Biochemist: The target is a bacterial PAS domain S-box protein, possibly just one domain of it, and the binder is a nanobody, numbered sequentially.

Target: MSADEIKSSENGKENTMEREELFSATFEQAAVGIAHMAPDGQWLRVNRKLCDIVGYSRDELIKLTFQDITFPADLETDLEYVRQMLADEIKTYSMEKRYIRKDKSIVWINLTVSLVRKHSGEPEYFISVVEDIMGHKQAEAALRETQRQLTLLIANLPGVVYRCRWKLGTHP

Starting nanobody: EVQLVESGGGLVQTGDSLRLSCAASGSILGANSVAWFRQAPGKQRELVARVFSSGEEVYADFAKVRFTISRDTAKQTVYLQMSSLRPEDTAVYYCAVIVNWRQYWGQGTQVTVSS

Backbone model:
């Protein structure tokens, strides 16, 4: 091997390590939960934010599967999307669903999933992005309750009924 | 249709050993993730041990030394060998399997460890 070939090999190795370090820092420090999952639902890699959202340590979470932490009523919709992705009918999906934290409390999250395939076309792993949306859910519930109260108030106004009777009764 | 039936629970004394069995319908245990969970009264259901579809085995910290998960594919049965049992191991033990990304549960078997 010439000195140029040795230097080229060493530069390629250094560039690869720099890219791996950048990926690791981005993955770990991201403001959203990120995971890689095996086709059977095993958490292969999880970042710090995901652990914080669900209240499990990394060591605990990698022993579980996404089925273990998904609120039961939400699991069927998620599994139908997974089936479609594996059948190559869709490339990505997003849904709101509930996770069950370690302490039994419920957290609403927005889940976005894509599937990485090998060159053979065989599934390799899923990429999941998890956003905590409890604040958005609480705001929606408050707005819905306010709108319900307004609707009930309007429906009970005496003038509305009186005006309808006048209109119906006065013209041919 | 996935059916799981646990057996082998009972009343035992501190220090005893016990082997739990989970019989599965069909030929599902050789290629699928299989786990044992337990739930004591008033507590959360918690993982005891799991073997993933890759064959990798994982154990909760309390189980690492004293418990062993295993499979017999000829009998379509998964086992949990428990030794050196303690009163805190008292719980209902559940078998679970993941088939086509769905998790199925057995009805559970009671293990009670007296002092």
């Amino acid at each position: 091997m010439s000195a140029d070939e040795i230097k080229s090999s060493e530069n390629g190795k250094e560039n690869t390590m720099e890219r791996e370090e950048l990926f690791s820092a981005t993955f770990e420090q991201a403001a959203v939960g990120i995971a890689h999952m095996a086709p059977d639902g095993q958490w292969l890699r999880v970042n710090r934010k995901l652990c914080d959202i669900v209240g499990y340590s990394r060591d605990e979470l990698i022993k579980l599967t996404f089925q273990d932490i998904t609120f039961p009523a939400d699991l069927e919709t998620d599994l139908e999307y997974v089936r479609q992705m594996l059948a190559d009918e869709i490339k990505t999906y997003s849904m709101e669903k509930r996770y069950i934290r370690k302490d039994k409390s419920i957290v609403w999250i927005n889940l976005t999933v894509s599937l990485v395939r090998k060159h053979s076309g065989e599934p390799e792993y899923f990429i999941s992005v998890v956003e905590d949306i409890m604040g958005h859910k609480q705001a929606e519930a408050a707005l819905r309750e306010t709108q319900r109260q307004l609707t009930l108030l309007i429906a009970n106004l005496p003038g509305v009924v009186y005006r309808c009777r006048w209109k119906l009764g006065t013209h041919p | 249709e996935v059916q799981l039936v646990e057996s082998g629970g009972g009343l035992v004394q501190t220090g005893d050993s016990l082997r739990l069995s989970c019989a599965a319908s069909g030929s599902i245990l050789g290629a699928n993730s299989v786990a044992w969970f337990r739930q004591a009264p008033g507590k959360q259901r918690e993982l005891v041990a799991r073997v993933f579809s890759s064959g990798e085995e994982v154990y909760a910290d309390f189980a690492k030394v004293r418990f062993t998960i295993s499979r017999d594919t000829a009998k379509q049965t998964v086992y949990l060998q428990m030794s050196s049992l303690r009163p805190e191991d008292t719980a209902v033990y559940y078998c679970a399997v993941i088939v086509n990304w769905r998790q199925y549960w057995g009805q559970g078997t009671q293990v009670t460890v007296s002092s």

What is the site like?

Structural biologist: The target offers a loop from Pro39 to Gln42, a largely polar stretch from Lys63 to Asp68, and a hydrophobic patch of Leu79, Val82 and Leu86. Every structure and binding outcome here is computed, not measured.

Biochemist: What do the nanobody mutations E56T and R102W do?

Structural biologist: They are predicted to be neutral, so the starting design remains our reference. In CDR2, Thr56 loses the hydrogen bond to target Gln42. In CDR3, Trp102 trades a salt bridge with target Glu76 for packing against Leu75, Glu76 and Leu79, which may compensate.

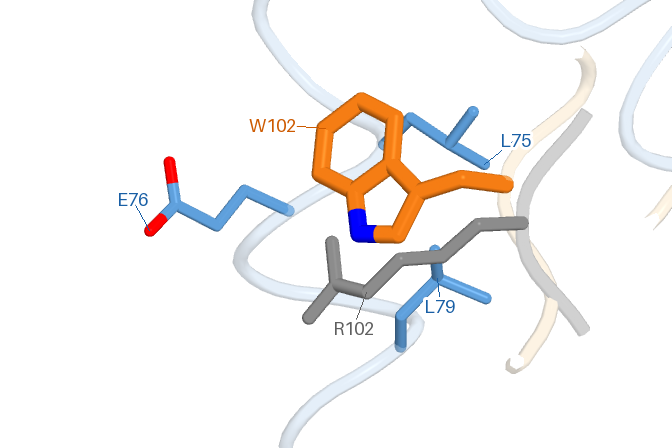
R102W beside target Leu75, Glu76 and Leu79, with the old side chain gray, the new one orange and the target blue. Throughout, dashed lines are the polar contacts of just the one model drawn; the text counts only contacts that most of the models share.

Biochemist: And V58F with I98L?

Structural biologist: Predicted affinity falls sharply. In the reference, Val58 of CDR2 rests on target Lys63, and Ile98 of CDR3 on Thr65 and Gln67. The variant cannot be placed reliably, so its contacts offer no explanation.

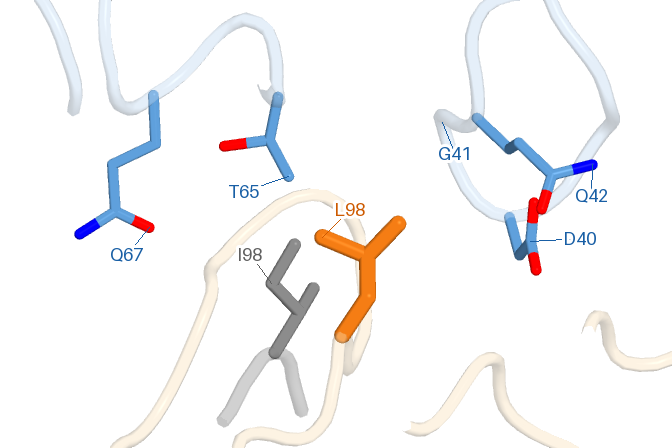
I98L near target Thr65 and Gln67.

Biochemist: How about E56N with W101I?

Structural biologist: That pair is expected to help, and becomes the reference. Asn56 lets go of target Gln42. In CDR3, Ile101 keeps the backbone hydrogen bond to Gln67 and touches Leu79 and Val82, but loses Pro39 and Leu86. These contacts don't readily explain the gain.

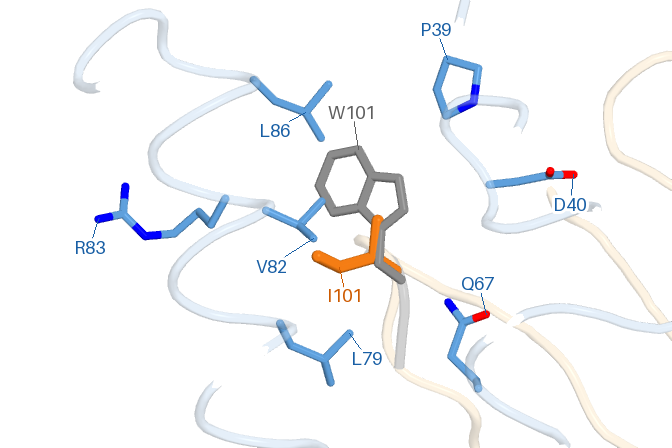
W101I among target Pro39, Gln67, Leu79, Val82 and Leu86.

Biochemist: What happens with S33R, F52W and I101V?

Structural biologist: They are predicted to destabilize the complex severely, leaving no trustworthy model. Ser33 in CDR1 only grazed target Asp40, while Phe52 in CDR2 lay against Gln42 and Lys63. Larger residues might crowd that surface, and valine might underfill the hydrophobic patch.

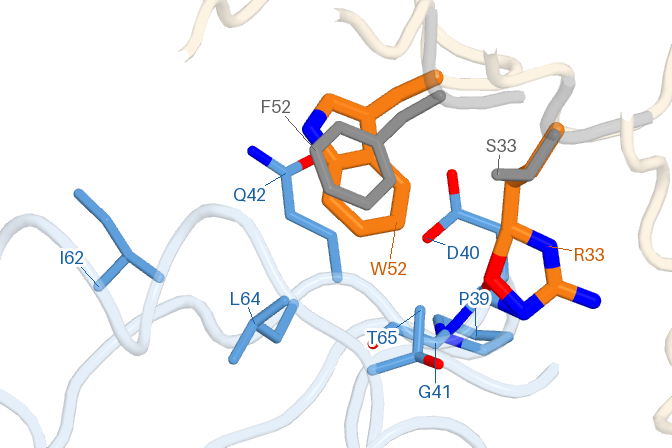
F52W and S33R near target Asp40, Gln42 and Thr65.

Biochemist: And N56K, N100D and I101W?

Structural biologist: Predicted affinity rises greatly, making this the reference. The restored Trp101 spreads its large ring across target Met37, Pro39 through Gly41, Phe66 and the hydrophobic patch. Lys56 packs against Gln42, and Phe52 gains Asp40, Gly41 and Thr65. Position 100 in CDR3 has no lasting contact before or after. The starting design also had Trp101, so tryptophan alone cannot account for this.

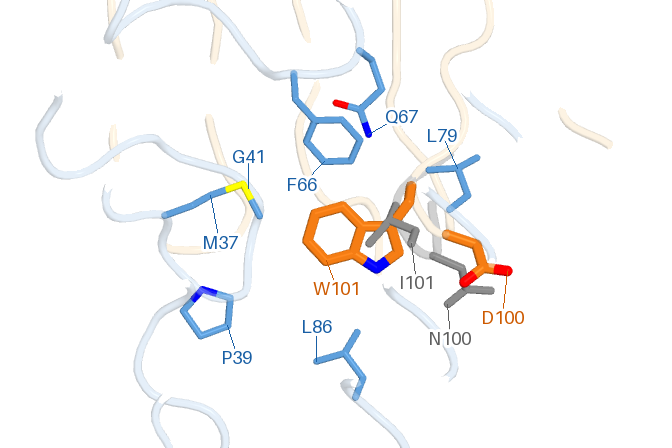
I101W and N100D with target Met37, Pro39, Phe66, Leu79 and Leu86.

Biochemist: What about R50A, S53K and Y59I, all in CDR2?

Structural biologist: They are computed to be highly unfavorable. The nanobody binds in a different orientation, with Ala50 against target Pro72. Gone are Arg50's salt bridge to Asp68 and the hydrogen bonds from Arg50 and Tyr59 to Lys63, plausibly the anchors of the old arrangement. Lys53 finds no partner.

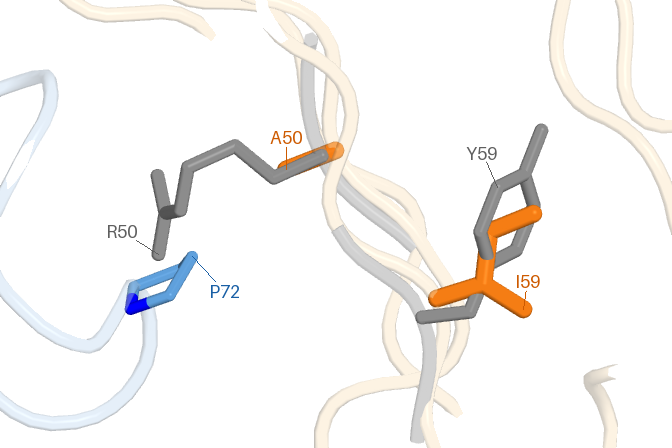
R50A and Y59I with target Pro72, the old binder overlaid on the new pose.

Biochemist: How do F52Y, S53E and Q103K fare?

Structural biologist: Predicted affinity holds level, and the reference stays. Tyr52 keeps the target loop but loses Thr65, while Glu53 touches Asp40. In CDR3, Lys103 turns a hydrogen bond with target Asp68 into a salt bridge. Gains and losses may cancel.

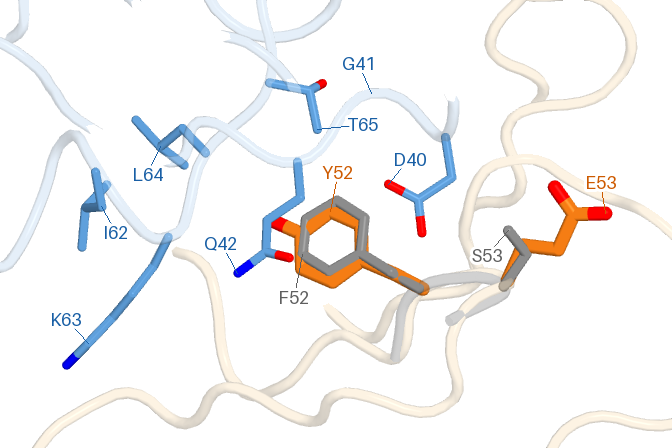
F52Y and S53E near target Asp40, Gly41, Gln42 and Thr65.

Biochemist: And V99I alone?

Structural biologist: It is predicted to be neutral. Neither side chain at this CDR3 position engages the target consistently.

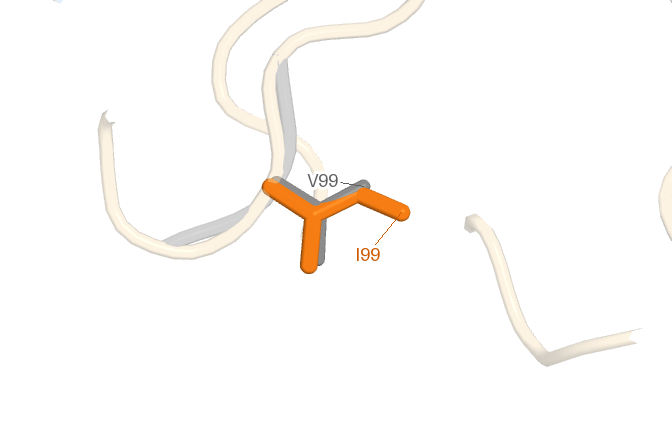
V99I, with no target residue close enough to draw.

Biochemist: What does Y59F do?

Structural biologist: No real change is expected. This residue bonds to target Lys63 through its backbone, which phenylalanine preserves, so the hydroxyl seems dispensable.

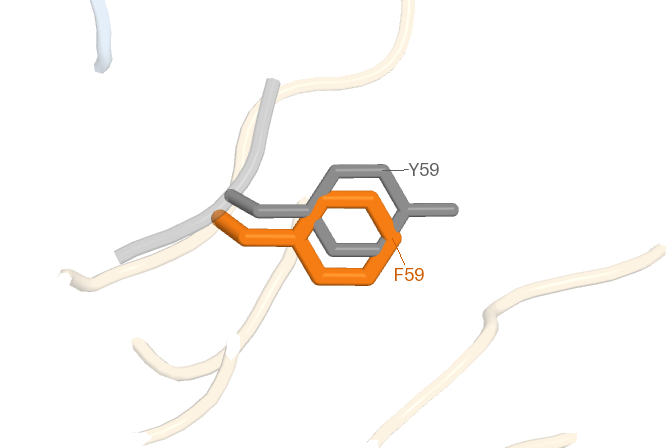
Y59F, with no target residue within drawing range.

Biochemist: And S54K?

Structural biologist: It is expected to hurt badly. Ser54 in CDR2 hydrogen-bonds to target Asp40 through both backbone and side chain. Lysine loses these bonds, and Phe52 slips off Asp40, Gly41 and Thr65. A short hydroxyl apparently suits this aspartate better than a long, oppositely charged side chain.

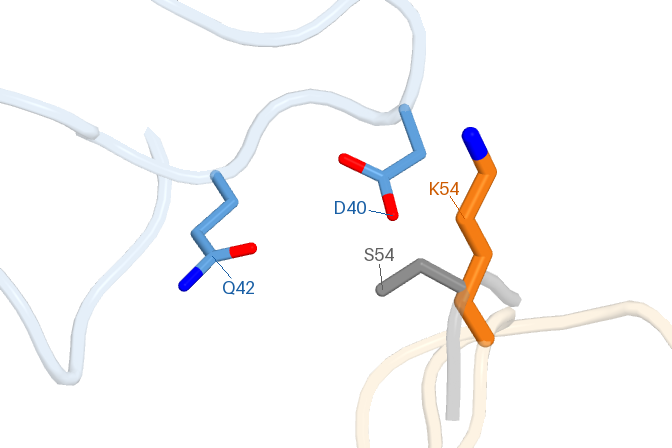
S54K beside target Asp40 and Gln42.

Biochemist: What if S53V accompanies Y59F?

Structural biologist: The pair is predicted to be strongly deleterious. Y59F alone was neutral and its bond persists, which implicates valine. Val53 contacts target Asp40 more closely than serine did, and Trp101 gains Phe126, yet Phe52 again loses Asp40, Gly41 and Thr65. Perhaps branching near the backbone shifts CDR2.

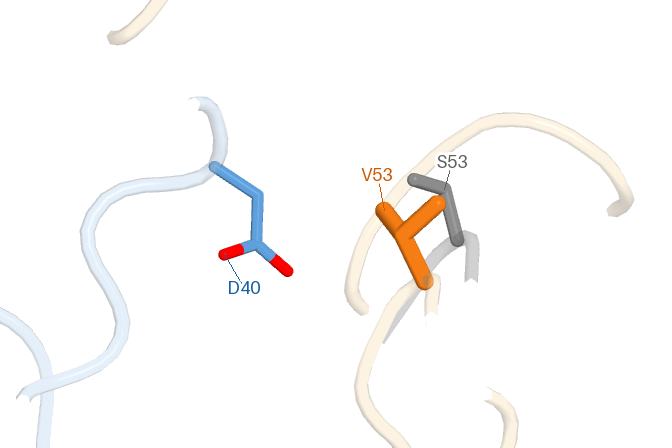
S53V beside target Asp40.

Biochemist: How about V58Y, W101M and Q103K?

Structural biologist: Predicted affinity falls. Tyr58 adds a hydrogen bond to target Gln42 and Lys103 pairs with Asp68, but Ser54 loses Asp40. Met101 retains only Phe66 and the backbone bond to Gln67. Lost hydrophobic packing is a plausible cause, though it isn't isolated.

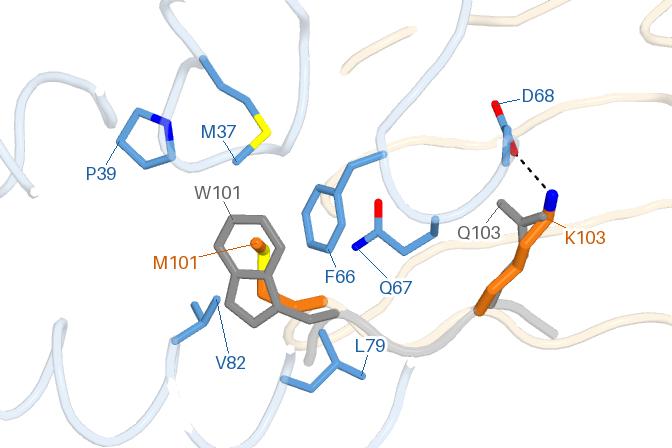
W101M and Q103K near target Phe66, Gln67 and Asp68.

Biochemist: And L29S, in CDR1?

Structural biologist: It is predicted to be beneficial, and joins the reference. Neither leucine nor serine makes a sustained contact with the target, so the interface doesn't show why.

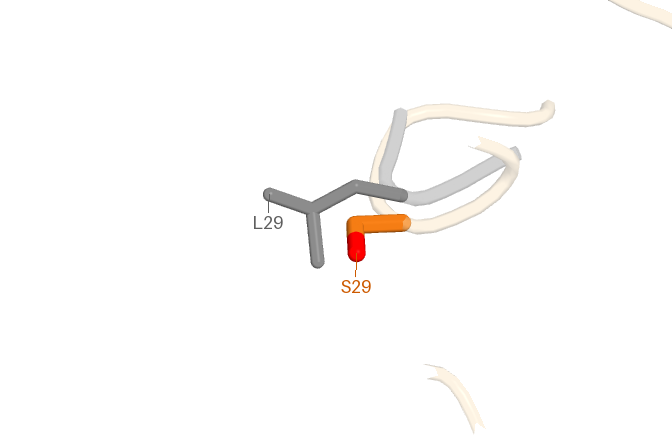
L29S, with no target residue near enough to show.

Biochemist: What does R50K do?

Structural biologist: It is predicted to destabilize the complex greatly. Lysine keeps the salt bridge to target Asp68 but loses the hydrogen bond to Lys63's backbone and the packing on Thr65, which the nanobody's Ile98 also leaves. Charge alone seems insufficient, since arginine's broad guanidinium group can span several partners.

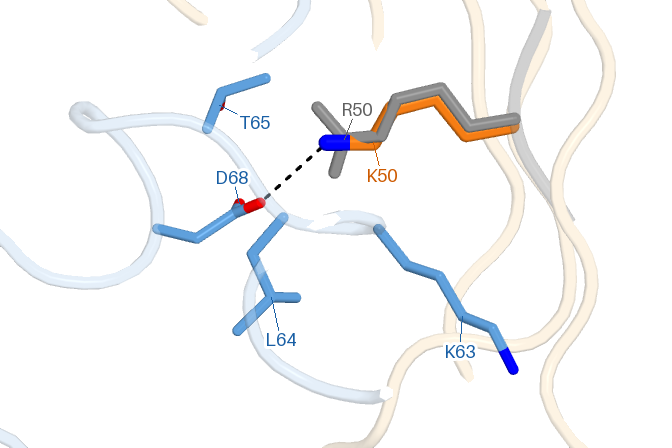
R50K among target Lys63, Leu64, Thr65 and Asp68.

Biochemist: And S53R with K56H?

Structural biologist: Together they are computed to be neutral, and aren't kept. Arg53 packs against target Asp40 where serine made a hydrogen bond, and His56 takes over lysine's contact with Gln42.

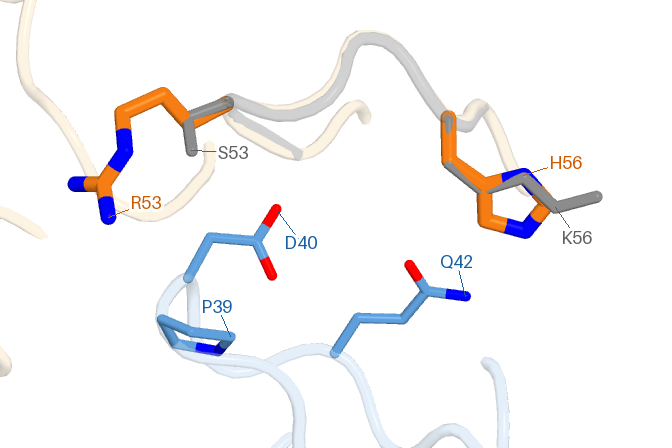
S53R and K56H near target Pro39, Asp40 and Gln42.

Biochemist: What about I98S?

Structural biologist: That is expected to hurt. Serine gains a hydrogen bond to target Gln67 but gives up isoleucine's packing against Thr65 and Gln67. A snug fit may matter more here, even against polar residues.

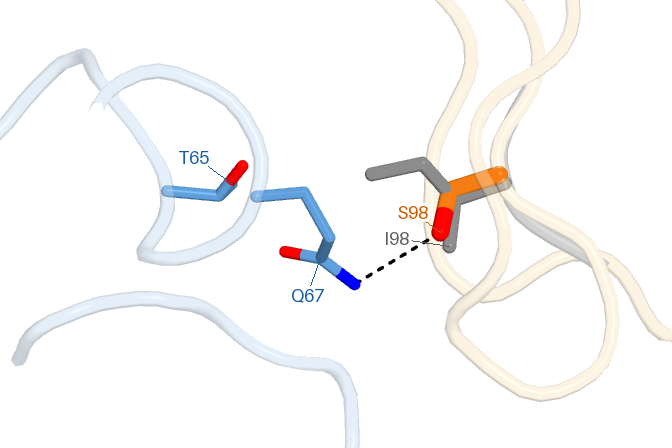
I98S beside target Thr65 and Gln67.

Biochemist: And V58F by itself?

Structural biologist: Predicted affinity is about unchanged, although the ring adds target Gln42 and Ile62 to the Lys63 contact. That casts suspicion on I98L in the earlier pair, suggesting that shape matters at 98, but the reference has changed since then.

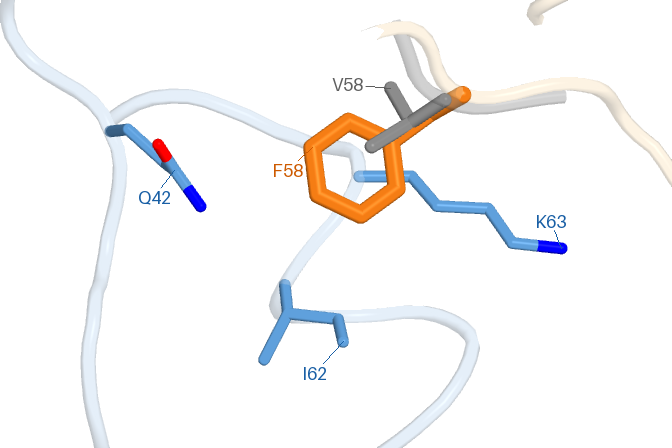
V58F against target Gln42, Ile62 and Lys63.

Biochemist: Which design is best overall?

Structural biologist: The one carrying L29S, E56K and N100D. Its predicted affinity is far above the starting design's, and its interface is modelled with confidence.

Final nanobody: EVQLVESGGGLVQTGDSLRLSCAASGSISGANSVAWFRQAPGKQRELVARVFSSGKEVYADFAKVRFTISRDTAKQTVYLQMSSLRPEDTAVYYCAVIVDWRQYWGQGTQVTVSS

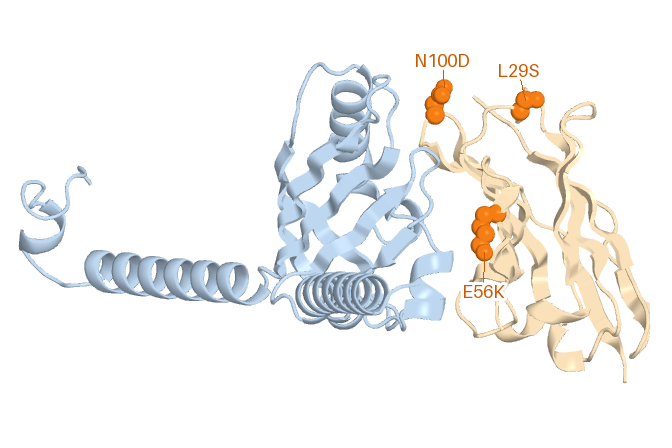
The final complex, with the target pale blue, the nanobody pale orange and side chains that differ from the start as orange spheres.

Biochemist: So what does this target want from a binder?

Structural biologist: The predictions favor arginine at nanobody position 50, linking target Lys63 to Asp68, serine at 54 for Asp40, and isoleucine at 98 against Thr65 and Gln67. The best design also lays an aromatic ring at 52 on the target loop and Trp101 on the hydrophobic patch, although those positions never change alone.

Ser29 is favored for unclear reasons, and Lys56 and Asp100 only as part of a combination. Positions 58, 59 and 99 tolerate some substitution, as 102 and 103 appear to. The predictions argue against lysine at 50 or 54, serine at 98, and probably valine at 53 and leucine at 98, as well as changes that pull Phe52 off the target loop.